Cysteine dioxygenase is an iron enzyme that oxidises cysteine, and the target here is a version from the Burkholderiaceae, possibly just one domain of it. The binding site combines a helix, rich in alanines and arginines, with a neighbouring patch of strands. A 91-residue minibinder lies against it, mainly through its second and third helices.

The target sequence: MKLQSFNRPMRQNAGTRAALHAPSNDNPALRRLCHDIDAALEAGDASFGAQVRAALTRAIADASLLHAHQRIGDTRRYRRHLLAADPLNRYAIAALVWEPGQASPVHGHRTWCGYAVIDGTLAETLYRWDADTHCAEETRHHPRAAGAVSFVDAGRGAIHQLSNPADAATRAVSIHVYGVSGEHIATHVNDLLAA

The starting binder: MSERQREFERRFRRVLRRLRRALERGGISREELFEFVLEANILAENPALRPSPEQLDRVYALIDAINRAIVARDGREEALDALRELVDRLL

Predicted structure:
Amino acid sequence: MKLQSFNRPMRQNAGTRAALHAPSNDNPALRRLCHDIDAALEAGDASFGAQVRAALTRAIADASLLHAHQRIGDTRRYRRHLLAADPLNRYAIAALVWEPGQASPVHGHRTWCGYAVIDGTLAETLYRWDADTHCAEETRHHPRAAGAVSFVDAGRGAIHQLSNPADAATRAVSIHVYGVSGEHIATHVNDLLAA
Amino acid sequence: MSERQREFERRFRRVLRRLRRALERGGISREELFEFVLEANILAENPALRPSPEQLDRVYALIDAINRAIVARDGREEALDALRELVDRLL
């Protein structure tokens, strides 16, 4: 059994521990994104969605937003990299990397969510829930190229699936802001649906 | 079309005409593009206007095209050309 060797063994010492203990937002682009989301939440008005969209646009315009390791995918399924978690537990920010052929589940949203495409092109398939058949019916399928930005409020739940088609030339990278705490980003964001 | 939808359309077309003039001038800056996309986002999200699904599709298509021009590196002129064509189609 591999001890702590998933990525590589960690040898701990005072210097390494000190570096890992200093949890700061050294990335100015990411720090600015968090500040913009904080401001949007504190304003608390009807323009929240527009403010989140604008924040994401500003963020993806900065080439330094993601470090190289945050652009690395996984062979089995799309890879999620947690970038920031709000200390007040109001939101979390993640980068998602989609190799060709990878897709999210078809899902709705339990909370507000914004996303932007940084590299490549994602396909977005929109669905409508049919309560009579207990299935989601596809209503639209469209590309989301780099620069695309979306926002959905909770309770207005667009049902969708994001994917990088199997025949895509490159991986795709997107950034997502979810209205959940960092510890809940994997478990409390999506309502999974039968297609 | 409702009166709210007609007001949305008037504001949207005003943004489109101002953007077209800025694009025709040449040399539009990334900051100018960001100001237009912010204005379009505020318009799209204004709950008092209640735009139709078709009107929302049009304003989000504009937002996406502006964003592509903002984030473009090597393909900036191609992105600006596509934006000019879209603005003309939306007017």

All the structures and binding effects described here are computed predictions, not measurements. Each candidate is compared with the parent sequence, meaning the best design so far, and every mutation is in the binder.

Could glutamine in place of Tyr60 cost the binder some of its grip?

Result: No, the predicted grip tightens. The tyrosine, in the third helix, rests against the target's Arg53. Glutamine instead hydrogen bonds to Arg53 and the backbone of target Val149, and binder Asp64 also gains a bond to that backbone. A flexible amide seems to suit these polar partners better than a ring does. This candidate becomes the parent sequence.

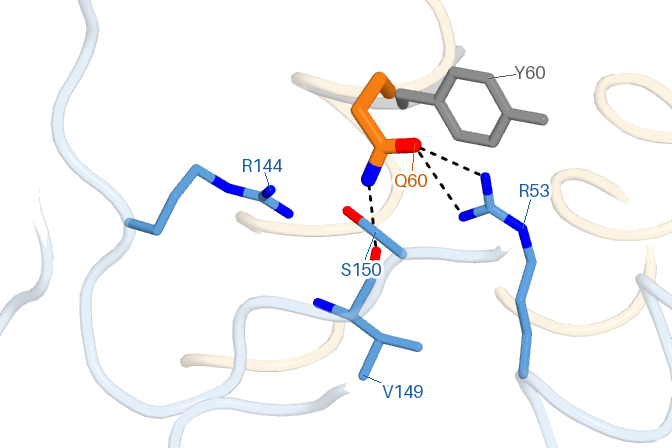
Glutamine in place of Tyr60 near target Arg53, Arg144 and Val149, with the old side chain gray, the new one orange and target residues blue. Each close-up shows one of several predicted models, with close polar atoms joined by dashes; the discussion ignores those that don't recur across predictions.

What binding outcome is expected from leucine in place of Phe34?

Result: Binding is likely to be severely impaired. From the second helix, phenylalanine covers the target's Ala54, Thr57 and Arg58. Leucine keeps Thr57 and Arg58 but loses Ala54, while contacts shift elsewhere along the interface. The broad ring probably fills this stretch of helix in a way that a smaller, branched side chain cannot.

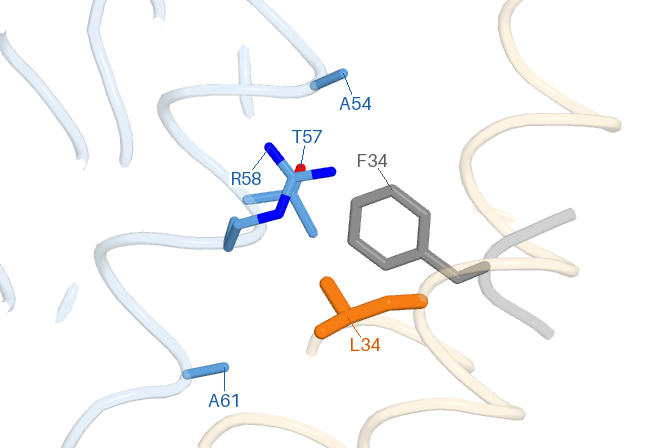
Leucine in place of Phe34, with target Ala54, Thr57, Arg58 and Ala61.

How is binding affected by leucine in place of Arg30, phenylalanine in place of Pro47 and valine in place of Asn67?

Result: Very unfavourably, with no reliable pose predicted. Arg30 only grazes the target and Pro47, in a loop, has no consistent contact. Asn67, however, hydrogen bonds to target Thr57 and the backbone of Gly147, which a valine side chain cannot do. That may contribute, but the three effects cannot be separated.

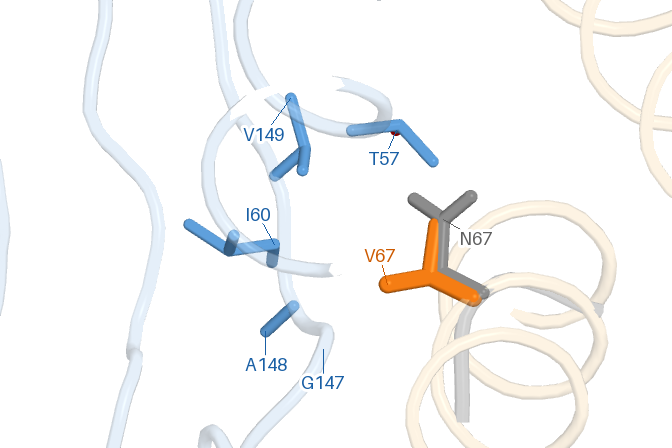
Valine in place of Asn67, laid onto the parent's pose, near target Thr57, Ile60 and Gly147.

Does the candidate with serine in place of Asp57 retain less affinity than the parent sequence?

Result: Yes, it is predicted to retain far less. Asp57, in the third helix, lies against the target's Arg140 and forms a salt bridge with it. Serine still offers a hydrogen bond, but it is shorter and neutral, which suggests that the negative charge matters here.

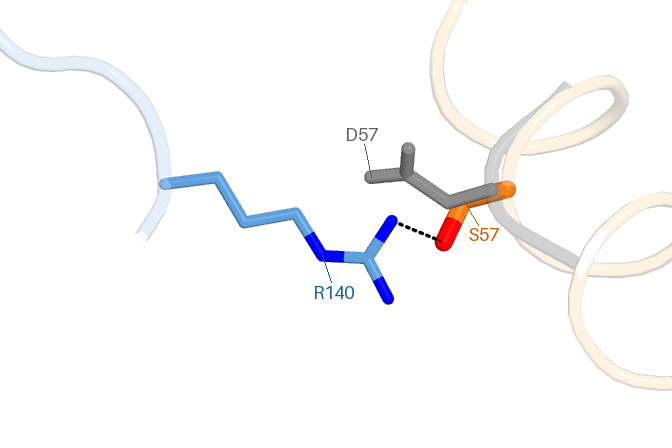
Serine in place of Asp57, with target Arg140.

Do lysine in place of Glu45, methionine in place of Arg68 and threonine in place of Ile70 disrupt association?

Result: Yes, modelled association is badly disrupted, and the binder has no dependable placement. Glu45 forms a salt bridge with target Arg53, so lysine would bring like charges together. Ile70 presses on target Thr57, where threonine would offer less nonpolar surface, and Arg68 is barely involved. Charge reversal is a plausible cause, though it is not tested alone.

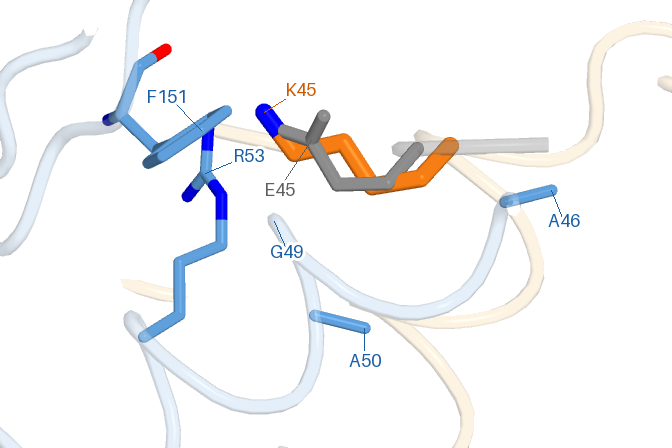
Lysine in place of Glu45, laid onto the parent's pose, near target Gly49, Ala50 and Arg53.

Could proline in place of Asp64 loosen the binder's hold?

Result: Yes, the predicted hold loosens sharply, leaving no trustworthy pose. Asp64 ties the third helix to the target's strands, pairing with Arg144, touching Ala148 and hydrogen bonding to the backbone of Val149. Proline removes the charge and tends to kink helices, so both lost contacts and a distorted fold could be responsible.

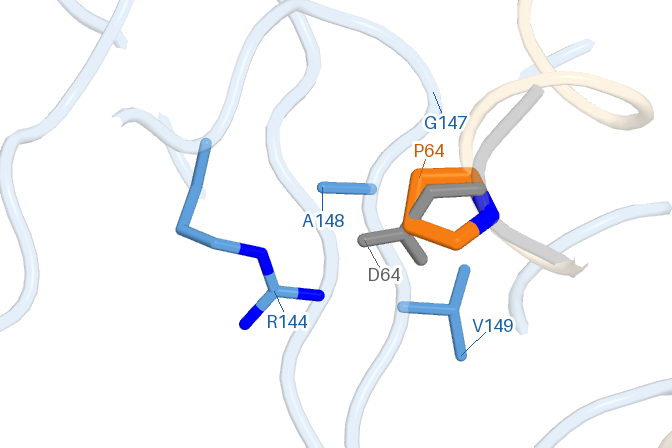
Proline in place of Asp64, laid onto the parent's pose, near target Arg144, Ala148 and Val149.

How is aspartate in place of Glu45 expected to compare with the parent sequence?

Result: It is likely to bind far worse, and its position on the target is uncertain. Glutamate lies across the target's Gly49 and Ala50 and pairs with Arg53. Aspartate has the same charge but is one carbon shorter, so this position appears to need reach as well as acidity.

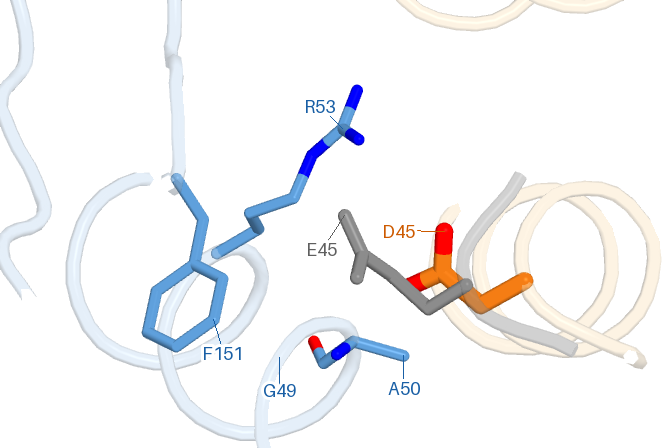
Aspartate in place of Glu45, with target Gly49, Ala50, Arg53 and Phe151.

What effect does alanine in place of Arg68 have on binding?

Result: A favourable one, as predicted binding improves. The arginine, in the third helix, only skims target Ala145, Ala146 and Gly147, and alanine still skims the last two. The contacts do not explain the gain, although alanine favours helices and removes a positive charge near an arginine-rich site. This candidate is the new parent sequence.

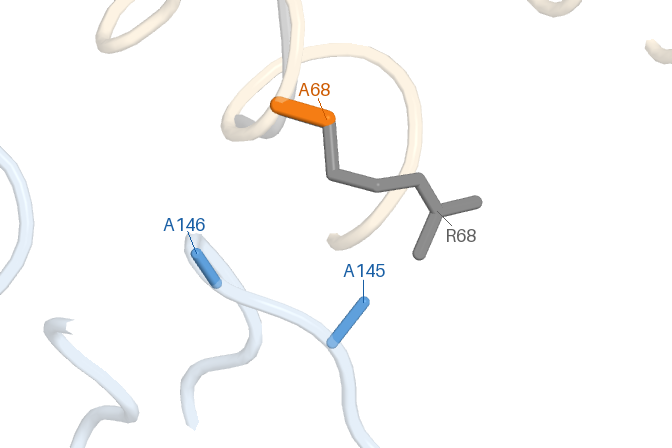
Alanine in place of Arg68, with target Ala145 and Ala146.

Does a candidate with lysine in place of Phe34, alanine in place of Gln60 and tyrosine in place of Ile63 keep less affinity?

Result: Yes, far less by prediction, and no convincing pose emerges. Lysine replaces the ring with a positive charge beside target Arg58. Alanine gives up Gln60's hydrogen bonds, and tyrosine adds bulk where Ile63 just brushes target Arg53. Any of these could contribute.

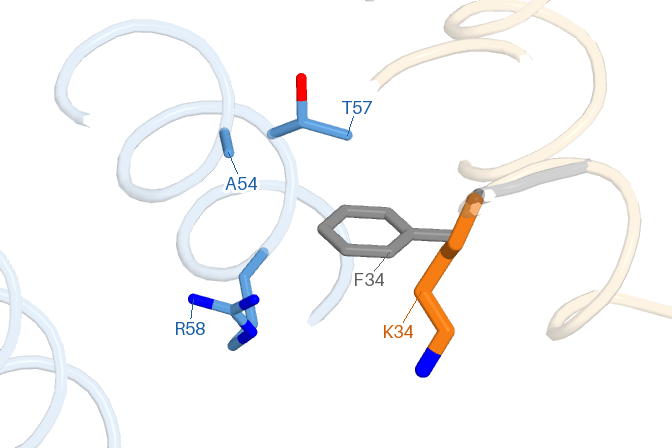
Lysine in place of Phe34, laid onto the parent's pose, with target Ala54, Thr57 and Arg58.

Does leucine in place of Phe34 disrupt association now that the parent sequence carries Ala68?

Result: Yes, predicted association suffers greatly here too. Leucine again misses target Ala54. Some contacts form elsewhere, but binder Asp57 loses its salt bridge to target Arg140, and Gln60 its bond to the target's Val149 backbone. A poorer fit on the target helix seems to unsettle the strand side as well.

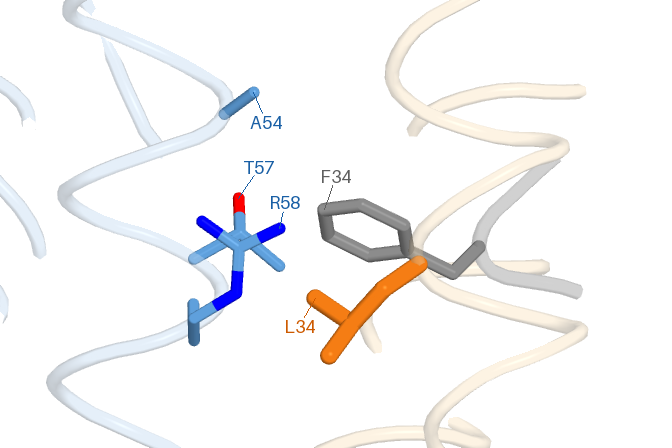
Leucine in place of Phe34, with target Ala54, Thr57 and Arg58.

Could glycine in place of Asn67 cost the binder some grip?

Result: Yes, the computed grip is much weaker. Asparagine links the target's helix and strands through hydrogen bonds to Thr57 and the Gly147 backbone, whereas glycine hardly reaches Gly147. Binder Leu38 also leaves target Ala54, Ile70 leaves Thr57, and Asp64 loses its bond to Val149. In this parent sequence, nothing appears to make up for the missing side chain.

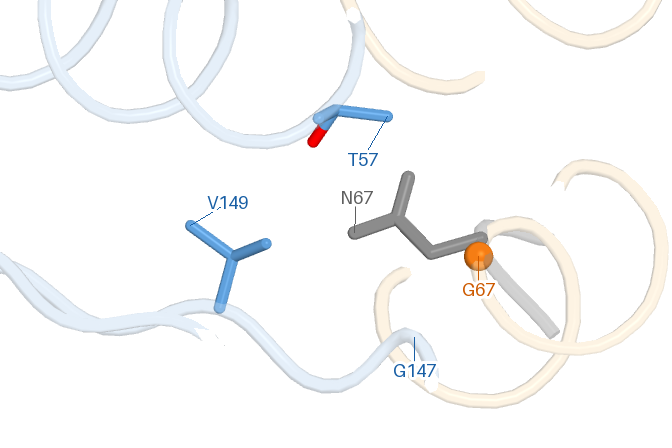
Glycine in place of Asn67, with target Thr57, Gly147 and Val149.

What is the expected outcome of alanine in place of Phe34?

Result: Binding is likely to be heavily impaired, with no settled pose. A methyl group can cover little of the surface that the ring occupies on target Ala54, Thr57 and Arg58. Together with the leucine results, this suggests that nonpolar character is not enough without size and shape.

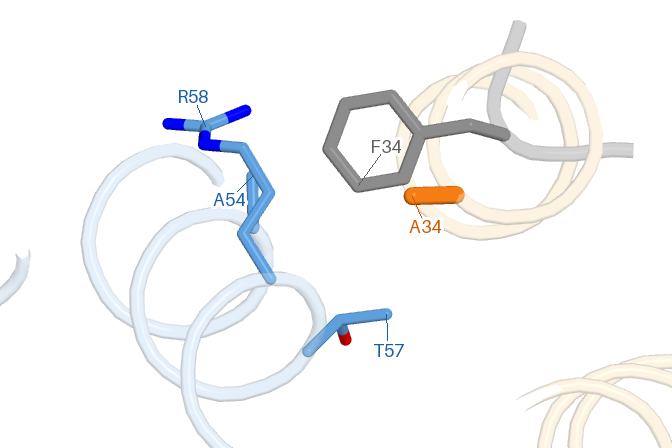
Alanine in place of Phe34, with target Ala54, Thr57 and Arg58.

How does binding respond to alanine in place of Asn41, arginine in place of Gln60 and glycine in place of Asn67?

Result: Favourably, with better predicted binding. Ala41 keeps the asparagine's contacts with target Ala50 and Arg53, and binder Leu38 and Ile42 now also meet Ala50, perhaps because the smaller residue lets the helices sit closer. Arg60 gives up glutamine's partners to hydrogen bond with target His142 and lie against both His142 and Arg144, despite sharing the latter's charge. Gly67 again makes little contact, and Asp64 loses its bond to the target's Val149 backbone.

Since Gly67 alone is predicted to be very costly, its effect evidently depends on, or is outweighed by, the accompanying mutations. No single one can take the credit. All three enter the parent sequence.

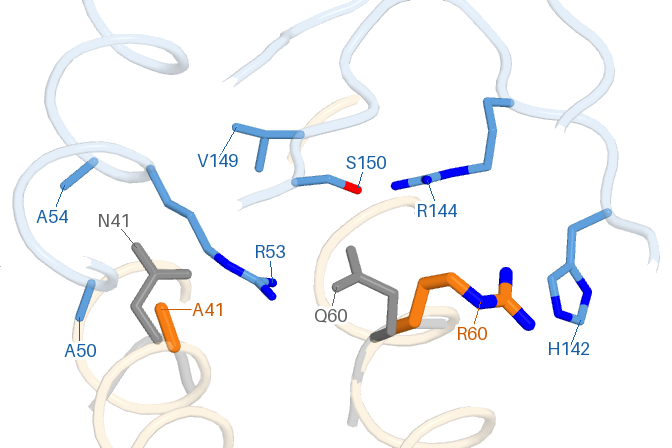
Arginine in place of Gln60 and alanine in place of Asn41, near target Ala50, Arg53, His142 and Arg144.

Is less affinity retained with glutamate in place of Arg30, alanine in place of Val37 and phenylalanine in place of Ile42?

Result: Yes, predicted affinity drops steeply, and the pose is unresolved. Arg30 and Val37 lie at the fringe of the contact, near target Ala61 and Thr57 respectively, while Ile42 sits on Ala50. A ring might crowd that spot, or losing the valine might weaken the binder's own packing, but neither is isolated.

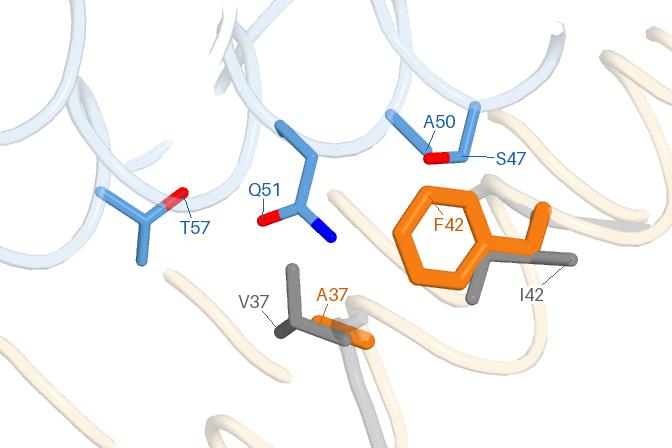
Phenylalanine in place of Ile42 and alanine in place of Val37, laid onto the parent's pose, near target Ala50, Gln51 and Thr57.

Do leucine in place of Phe34, glutamate in place of Ile42 and serine in place of Asp57 disrupt association?

Result: Yes, severely in the prediction, which finds no reliable arrangement. Leu34 and Ser57 each fare badly alone in earlier parents, and Asp57 now has more to lose, since it also hydrogen bonds to target His142. Glu42 would put a charge against the target's nonpolar Ala50, though its share of the loss is unknown.

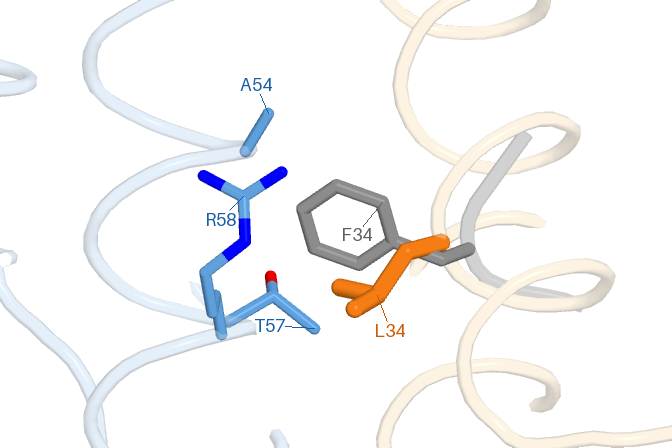
Leucine in place of Phe34, with target Ala54, Thr57 and Arg58.

Could tyrosines in place of Glu31, Phe34 and Arg73 weaken the grip?

Result: Yes, the predicted grip is far looser, with no credible pose. Tyr31 cannot keep the glutamate's salt bridge to target Arg58. Tyr34 retains a ring but adds a hydroxyl that may not fit, and Arg73, in a loop, makes only glancing contact with target Ala63. This combination does not show whether tyrosine alone would be tolerated at position 34.

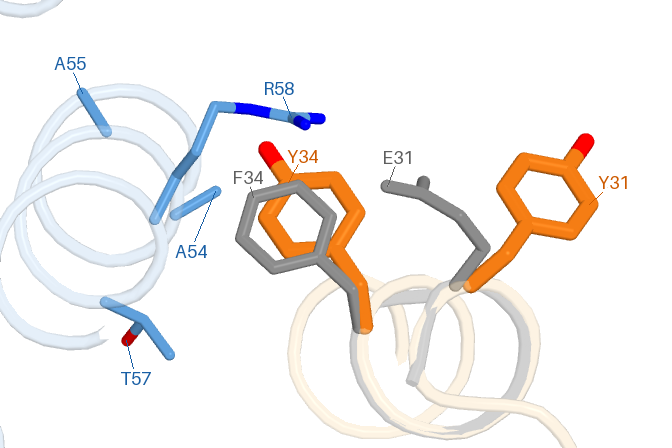
Tyrosines in place of Phe34 and Glu31, laid onto the parent's pose, near target Ala54, Thr57 and Arg58.

What binding outcome is expected from glycine in place of the binder's Arg50?

Result: Binding is likely to be comparable to that of the parent sequence. Neither residue makes lasting contact with the target from this loop, which probably explains the indifference. The parent sequence stays as it is.

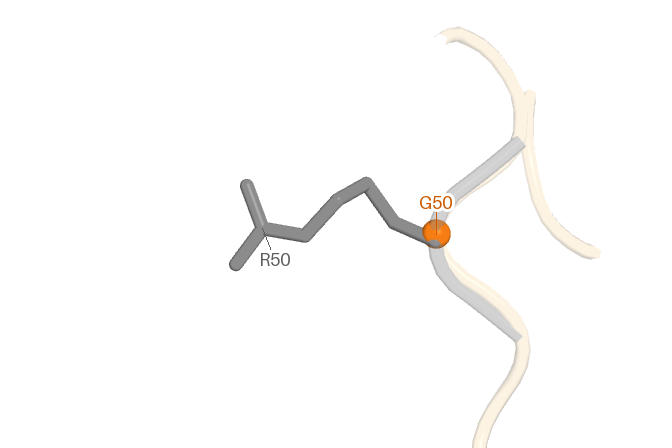
Glycine in place of Arg50, with no target residue close enough to be drawn.

The best design overall carries alanine in place of Asn41, arginine in place of Tyr60, glycine in place of Asn67 and alanine in place of Arg68. It is predicted to bind far better than the starting binder, and its interface is modelled with confidence.

Its sequence: MSERQREFERRFRRVLRRLRRALERGGISREELFEFVLEAAILAENPALRPSPEQLDRVRALIDAIGAAIVARDGREEALDALRELVDRLL

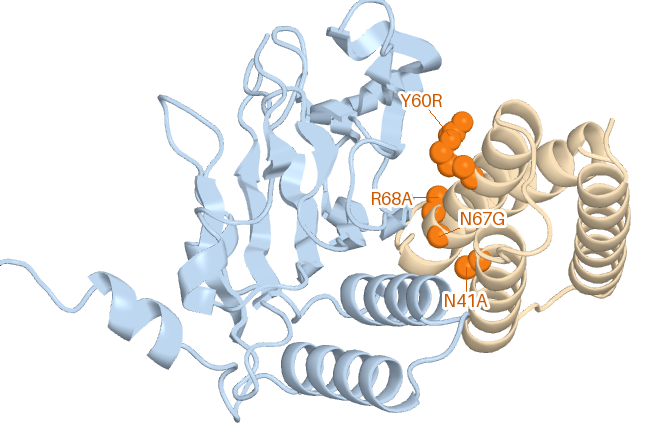
The final complex, with the target pale blue, the binder pale orange and side chains that differ from the start as orange spheres.

Against this target, the predictions favour close nonpolar packing along the helix, flanked by acids that meet its arginines. Binder position 34 wants phenylalanine over target Thr57 and Arg58. Binder Leu38, Ala41 and Ile42 gather around target Ala50, while Ile70 rests on target Thr57 and Val71 on Ile60, Ala146 and Gly147. Among the acids, the evidence is clearest for a full-length glutamate at 45, facing target Arg53, and aspartate at 57, facing Arg140. Binder Asp64, Glu31 and Glu54 add salt bridges to target Arg144, Arg58 and Arg140 respectively.

At binder position 60 the predictions favour a long polar side chain that can hydrogen bond to the strands, either glutamine or, together with Ala41 and Gly67, arginine. Alanine suits position 68. They disfavour shrinking Phe34, shortening Glu45, neutralising Asp57, putting proline at 64, and removing the Asn67 side chain without the accompanying mutations at 41 and 60.